The target is PRTRC system protein C from Halieaceae, in a sequence that may be only one domain of it, and the binder is a nanobody numbered sequentially along its chain.

Target sequence: MAKQLQRVFVAGRLRIEDEHPRLDAEAAWKRMSSRYPHLRRAIVHDGTVRGGVLEIPLETPPAKTNG

Starting nanobody: QVQLVESGGGLVQAGGSLRLACIASGRTSSDLDMAWFRQAPGKEREFVAAIREGHKSKYYGESVKGRFTISRDNAKNTVYLQMNRLKPEDTAVYFCAASKSGGEIDVGPEDYDFWGQGTQVTVSS

Backbone model:
Amino acid sequence: MAKQLQRVFVAGRLRIEDEHPRLDAEAAWKRMSSRYPHLRRAIVHDGTVRGGVLEIPLETPPAKTNG
Amino acid sequence: QVQLVESGGGLVQAGGSLRLACIASGRTSSDLDMAWFRQAPGKEREFVAAIREGHKSKYYGESVKGRFTISRDNAKNTVYLQMNRLKPEDTAVYFCAASKSGGEIDVGPEDYDFWGQGTQVTVSS
């Protein structure tokens, strides 16, 4: 039985394997975000253990359009 | 050494809320990875939530995500589990667990060094 869960960042259908498992999720994403410009400003949410994987949701804030 | 003491368990109706507390002594709780596990009769201990040492990173089991929130109050050396919208299937003994940070995320009970005695949560329909 594996003692360590794989951490993946999830944005819609995109699943990105974590490359910095010893860092906090937000810090890990900051290290990786230069390769994903459309997600660079994503909010890093609390993780969920699902199917033996630690999933970290990334949320792009909606564009603000007010009258 | 670290001693962990849980409190806040009890009987609650479905849809209700409880807040569990885990007070750490012998060491500052912010130096530890802290987790909640639960065990219902006849079942294995199940991961509920974890909060990393010194981090805001929080992790939840799928069955409780969106209903439970783990948090830490470093001034009180206490980790909390806020449990909302409780269901009968949440009935279990809830255990607080801790380990020194190893930089990796573990959800298995064998990876935690220190354990509390458990507090009973019973959710009636």
């Amino acid at each position: 039985m594996a003692k360590q869960l794989q951490r993946v960042f999830v944005a819609g259908r995109l699943r990105i394997e974590d490359e910095h498992p010893r860092l906090d999720a937000e810090a890990a994403w900051k290290r990786m975000s230069s390769r994903y410009p459309h997600l660079r400003r994503a909010i890093v949410h609390d993780g969920t253990v699902r199917g033996g994987v630690l999933e970290i949701p990334l949320e792009t804030p909606p564009a603000k359009t007010n009258g | 050494q670290v001693q962990l003491v849980e409190s806040g368990g009890g009987l609650v109706q479905a849809g209700g809320s409880l807040r569990l507390a885990c007070i750490a002594s012998g060491r500052t709780s912010s130096d530890l990875d802290m987790a909640w596990f639960r065990q219902a009769p006849g079942k294995e201990r199940e991961f509920v939530a974890a909060i990393r040492e010194g981090h805001k990173s929080k992790y939840y089991g799928e069955s409780v995500k969106g209903r439970f929130t783990i948090s830490r109050d470093n001034a009180k050396n206490t980790v909390y589990l806020q449990m909302n919208r409780l269901k009968p299937e949440d009935t279990a003994v809830y255990f607080c667990a801790a380990s020194k940070s190893g930089g990796e995320i573990d959800v298995g009970p064998e990876d935690y060094d220190f354990w509390g005695q458990g507090t009973q949560v019973t959710v009636s329909s």

Everything below is computed, not measured: a structure prediction model supplies the complexes, and its confidence in the interface stands in for the effect of each sequence change.

Trial 1 makes the substitution R52T, in the binder's CDR2. It is predicted to bind about as well as the starting design, which stays the reference. R52 sits near the target's R7, two positive charges facing each other, and T52 has no steady contact at all. Losing a mild repulsion may roughly offset losing a long side chain. Elsewhere, V107 gains a contact with the target's V49, while S57 loses a hydrogen bond to D24.

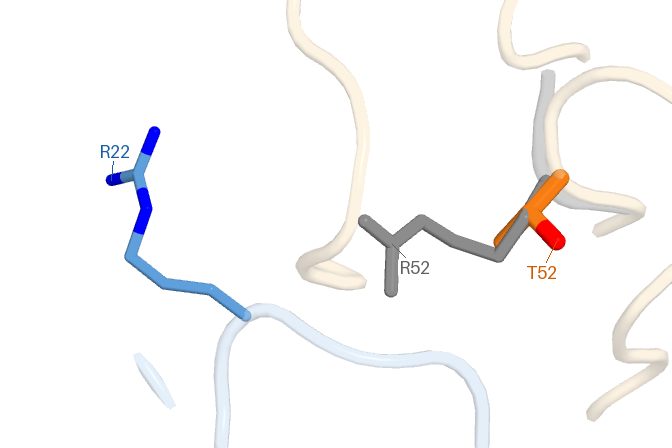
R52T in close-up, with the old side chain gray, the new one orange and the target's R22 blue. Each close-up shows one of several predicted models, with close polar atoms joined by dashes; the text counts only contacts that most of the models share.

Trial 2 combines H55R in CDR2 with G103I in CDR3. The pair leaves predicted binding about level, and the reference stands. H55 rests against the target's D24, and R55 only grazes it, even though the charges are opposite. At the other site, G103 makes slight contact with P21 and R22, whereas I103 lies firmly against R22. A small loss and a small gain may cancel, but the pair does not separate them.

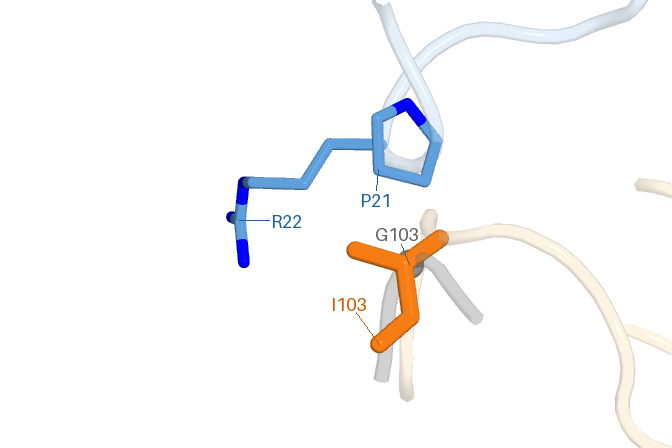
G103I in close-up, with the target's P21 and R22.

Trial 3 makes one substitution in CDR2, Y59L. It is predicted to bind more weakly, so Y59 stays. In the reference, Y59 lies against the target's G47, L54 and I56. The model does not place L59 with confidence, so its new contacts cannot be read. Leucine is greasy too, which suggests that the tyrosine's larger aromatic ring matters here.

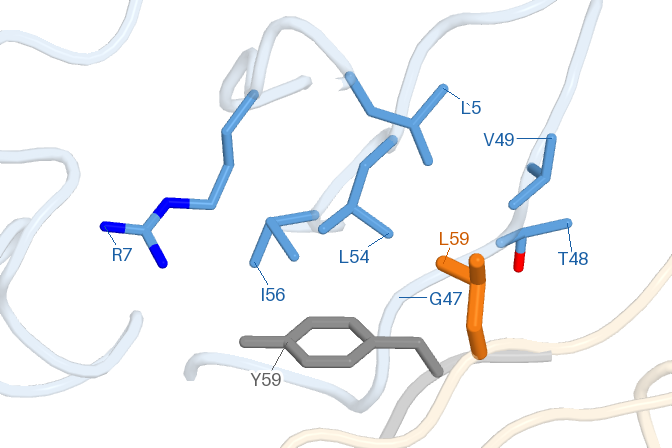
Y59L in close-up, with the target's L5, R7, G47, T48, V49, L54 and I56.

Trial 4 brings together K56Y and Y59L in CDR2 with I105V and D111G in CDR3. Predicted binding is diminished, and the reference is unchanged. K56 sits at the fringe of the target's D24 and D46, I105 lies against L54, and D111 is just within reach of K3; none of the new side chains is placed reliably. Y59L is already unfavorable by itself, so it probably contributes, but the other three cannot be judged.

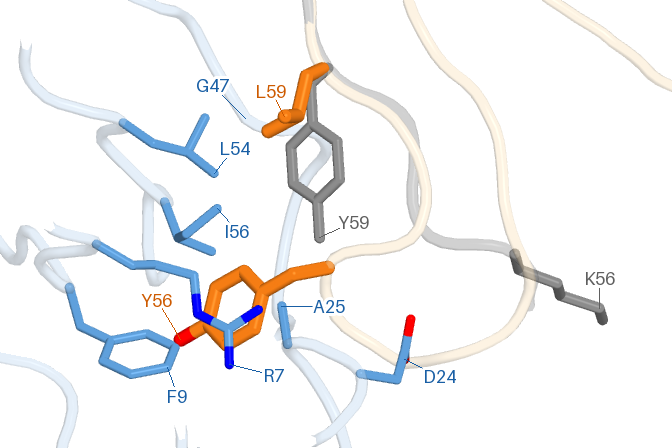
Y59L and K56Y in close-up, the variant laid onto the earlier design's pose, with the target's R7, F9, D24, A25, G47, L54 and I56.

Trial 5 joins K58Y in CDR2 to E104Q, I105D and E110W in CDR3. This set is predicted to bind more weakly and is not carried forward. K58 contacts the target's D46 and shares a backbone-to-backbone hydrogen bond with G47. E104 forms a salt bridge with R22 and touches Q4, I105 meets L54, and E110 lies at the edge of K3. The new contacts are uncertain. E104Q gives up a charge facing R22 and I105D puts one beside a greasy leucine, so either could hurt, though nothing here isolates them.

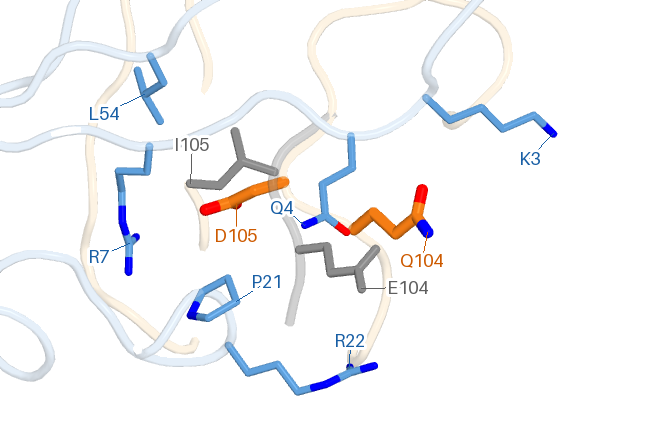
I105D and E104Q in close-up, the variant laid onto the earlier design's pose, with the target's K3, Q4, R7, P21, R22 and L54.

Trial 6 changes three CDR2 residues, R52E, H55R and S57K, and one in CDR3, G103I. The combination is predicted to diminish binding, leaving the reference as it was. S57 holds the target's D24 through hydrogen bonds from both its backbone and its side chain; R52 is the residue near R7. The model gives no trustworthy placement for the replacements. H55R and G103I together were neutral earlier, which points toward R52E, S57K or their combination with the rest, without settling which.

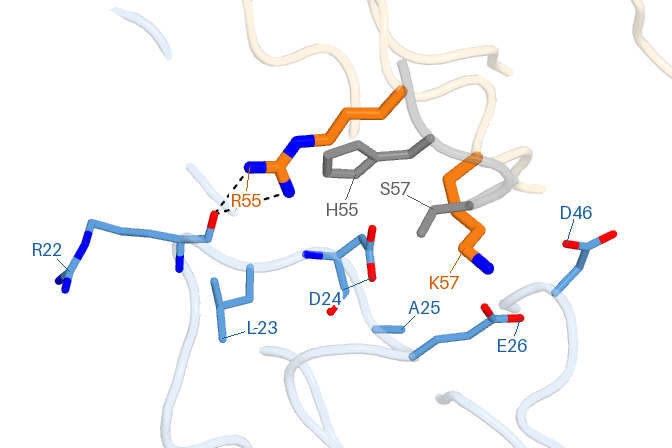
S57K and H55R in close-up, with the target's R22, L23, D24, A25, E26 and D46.

Trial 7 pairs G102A with I105F, both in CDR3. Predicted binding is about the same, and the reference does not move. Residue 102 has only marginal contact with the target's R22 before and after. I105 rests on L54, while F105 merely skims L5. Phenylalanine remains nonpolar, which may be why the lost contact costs so little.

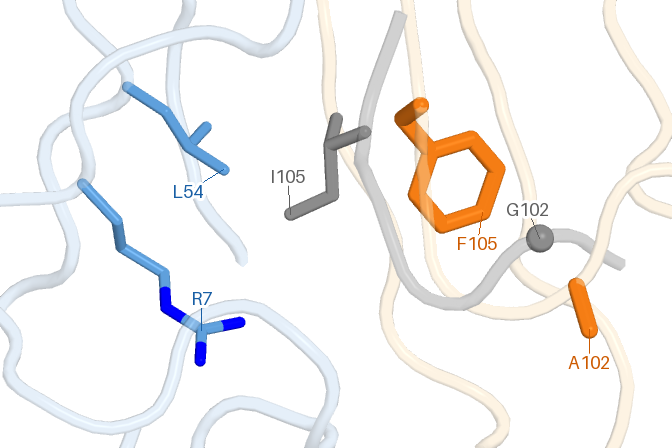
I105F and G102A in close-up, with the target's R7 and L54.

Trial 8 applies S57G, K58L and Y59V in CDR2 and D106S in CDR3. It is expected to bind more weakly, and the reference remains. Three neighboring contacts are altered at once: S57 with the target's D24, K58 with D46 and G47, and Y59 with G47, L54 and I56. D106 has only a light touch on Q4. The replacements are not confidently positioned. Losing the tyrosine ring again is one plausible cause, but the set cannot assign the blame.

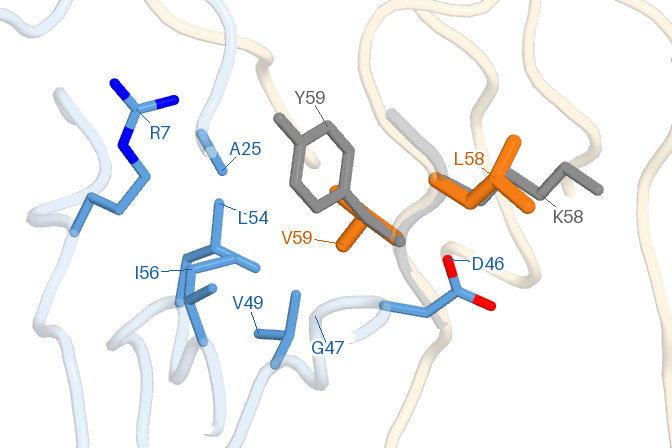
Y59V and K58L in close-up, with the target's R7, A25, D46, G47, V49, L54 and I56.

Trial 9 is a single CDR2 substitution, S57E. It is predicted to bind far more tightly and becomes the new reference. The serine's hydrogen bonds to the target's D24 disappear. In their place, E57 forms a salt bridge with R7, lies against D24 and A25, and hydrogen-bonds to the backbone of A25. R52 now hydrogen-bonds to the backbones of P21 and L23, though Y59 loses I56. The likely reason is charge: an acid answers the positive R7.

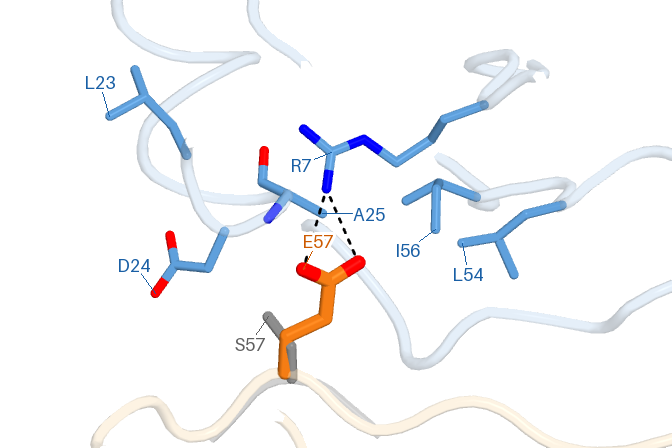
S57E in close-up, with the target's R7, L23, D24, A25, L54 and I56.

Trial 10 takes that design and adds K58P and Y59G in CDR2 with G103L and I105V in CDR3. Predicted binding falls by a large margin, so the S57E design is retained. K58 contacts the target's D46 and G47, Y59 covers G47 and L54, and I105 reaches L5, R7 and L54; G103 is only near P21 and R22. None of the new residues has a dependable position. Y59G removes a whole side chain from the interface, a probable but unisolated cost.

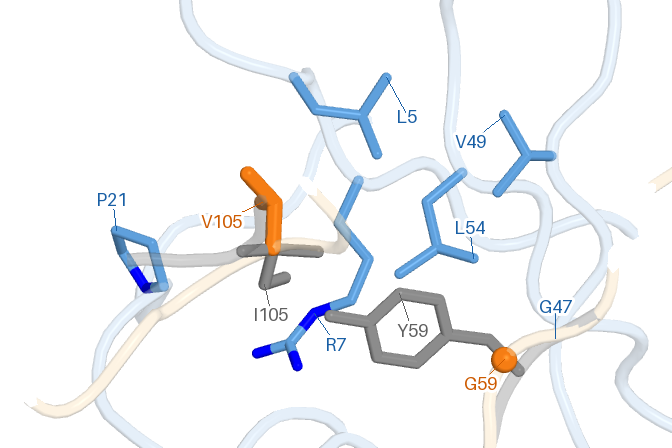
I105V and Y59G in close-up, the variant laid onto the earlier design's pose, with the target's L5, R7, P21, G47, V49 and L54.

Trial 11 introduces S30G in CDR1, E53L in CDR2, and G103H and D111N in CDR3. Together they are predicted to boost binding, and all four enter the reference. E53 has no steady contact, while L53 settles against the target's L23 and D24. Residue 30 touches nothing steadily in either form, nor does H103, and residue 111 shifts from grazing A2 to grazing K3. I105 gains a backbone-to-backbone hydrogen bond with L5, while E57 loses its bond to A25's backbone. The greasy contact between L53 and L23 may help, but the four are not separated.

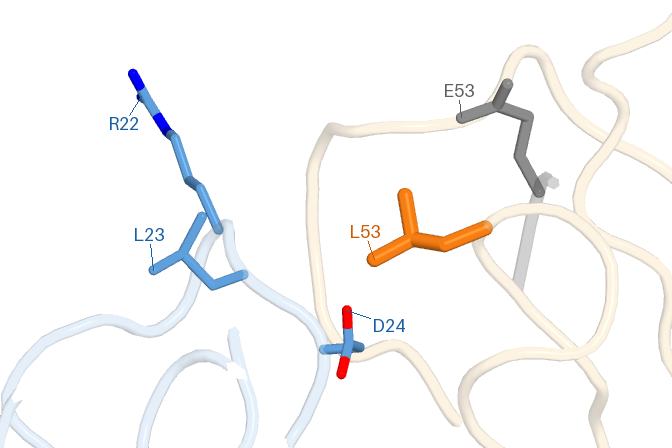
E53L in close-up, with the target's R22, L23 and D24.

Trial 12 tests E57Q in CDR2. It is predicted to bind far more weakly, and E57 stays. Q57 is nearly the same size and gains contacts, hydrogen-bonding to the backbones of A25 and E26 and touching A25, E26, V44 and D46 on the target. What it lacks is the negative charge, and with it the salt bridge to R7. That loss is the simplest explanation, although L53 and K56 also come away from D24.

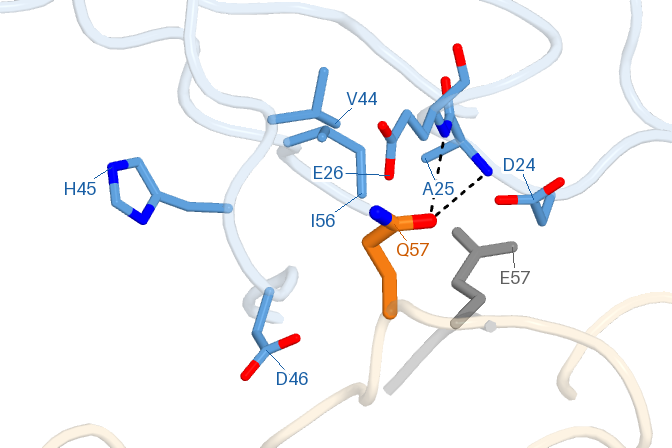
E57Q in close-up, with the target's D24, A25, E26, V44, H45, D46 and I56.

Trial 13 makes two CDR3 substitutions, E104F and D106Y. The pair is predicted to bind more tightly and becomes the reference. Direct contacts explain little: E104 lies against the target's Q4, which F104 only brushes, and D106 lightly meets K3, where Y106 lightly meets K3 and Q4. Nearby, H103 now rests on R22. Swapping two acids for aromatic residues may suit this region, but neither change is tested alone.

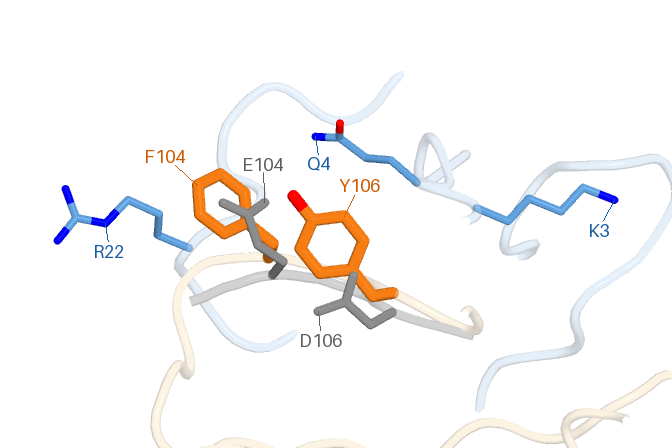
E104F and D106Y in close-up, with the target's K3, Q4 and R22.

Trial 14 substitutes I105Y in CDR3. It is predicted to diminish binding, so I105 is kept. The isoleucine's contacts with the target's R7 and L54, and its backbone hydrogen bond with L5, give way to contact with Q4 alone. L53 also leaves L23 and D24. The tyrosine's polar hydroxyl may suit this greasy spot poorly.

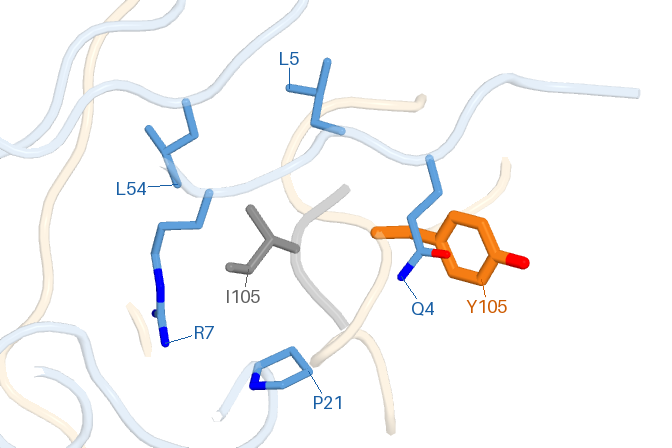
I105Y in close-up, with the target's Q4, L5, R7, P21 and L54.

Trial 15 returns to CDR2 with R52L. Binding is predicted to be far weaker, and R52 remains. R52 still sits near the like-charged R7, but it also hydrogen-bonds to the backbones of the target's P21 and L23. L52 has no steady contact, and L53 loses L23 and D24. Leucine's side chain cannot hydrogen-bond, which probably explains much of the drop.

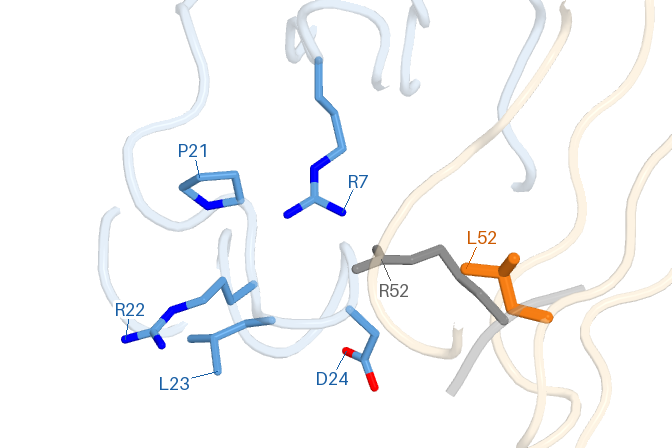
R52L in close-up, with the target's R7, P21, R22, L23 and D24.

Trial 16 combines E57S in CDR2 with H103D, Y106N and N111D in CDR3. It is predicted to bind far more weakly, and the reference holds. S57 recovers hydrogen bonds to the target's D24 and gains one to A25's backbone, but the salt bridge with R7 is gone. D103 forms a new one with R22, where H103 had a hydrogen bond. N106 loses its light contacts, and residue 111 still only grazes K3. Removing the acid at 57 is the likeliest cost, though not an isolated one.

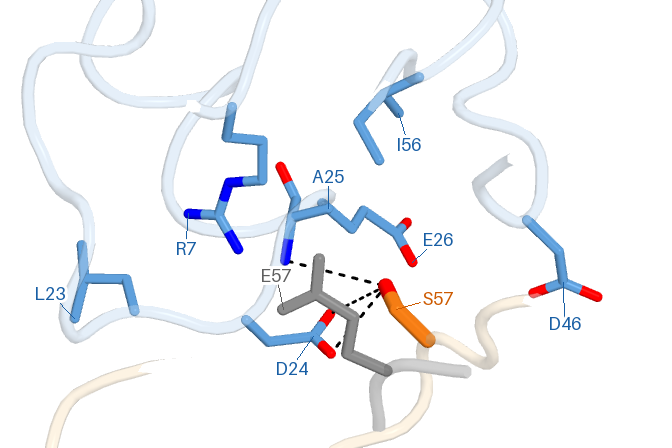
E57S in close-up, with the target's R7, L23, D24, A25, E26, D46 and I56.

Trial 17 sets R52K and E57S in CDR2 beside H103Y and F104K in CDR3. Predicted binding drops greatly, and the set is not adopted. K52 makes no steady contact, and S57 just reaches the target's D24. Y103 touches P21 and R22, and K104 gains Q4, but L53 loses L23 and D24. Losing the negative charge near R7 again fits the result, without excluding the other changes.

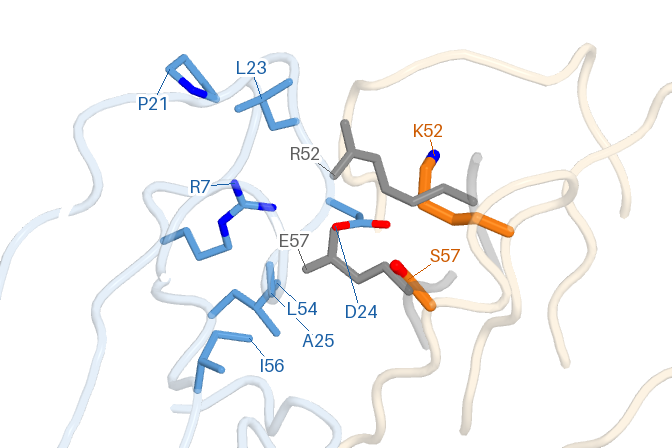
E57S and R52K in close-up, with the target's R7, P21, L23, D24, A25, L54 and I56.

The best design overall is therefore the one from trial 13, predicted to bind far more tightly than the start. It carries S30G, E53L, S57E, G103H, E104F, D106Y and D111N.

Final nanobody: QVQLVESGGGLVQAGGSLRLACIASGRTSGDLDMAWFRQAPGKEREFVAAIRLGHKEKYYGESVKGRFTISRDNAKNTVYLQMNRLKPEDTAVYFCAASKSGHFIYVGPENYDFWGQGTQVTVSS

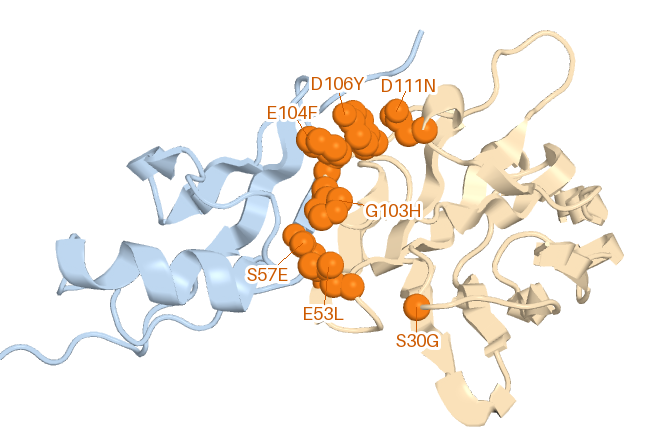
The whole final complex, target pale blue and binder pale orange, with the side chains that differ from the start as orange spheres.

For this target, the predictions most clearly favor an acid at binder position 57, facing R7: glutamate gives a large gain, and the near-identical but uncharged glutamine a large loss. With E57 present, position 52 favors an arginine that can hydrogen-bond to the backbones of P21 and L23. Before that, threonine did about as well, so the value of R52 depends on its surroundings.

Position 59 favors tyrosine against G47 and L54; leucine alone is weaker, and valine and glycine appear only in losing sets. Position 105 favors a nonpolar side chain near L5 and L54. Isoleucine is the safest choice, phenylalanine is tolerated alongside G102A, and tyrosine is weaker. K58, beside D46 and G47, was replaced only in losing combinations, so its own importance is likely but unproven.

L53, H103, F104 and Y106 all arrived in winning groups, so their separate worth is unknown; L53 has the clearest contact, against L23. F47, Y60, E62 and K65 also line the predicted interface, with E62 paired to R50, but they were never varied. What the predictions advise against is removing the negative charge at 57, the hydrogen-bonding arginine at 52 once E57 is in place, or the aromatic ring at 59.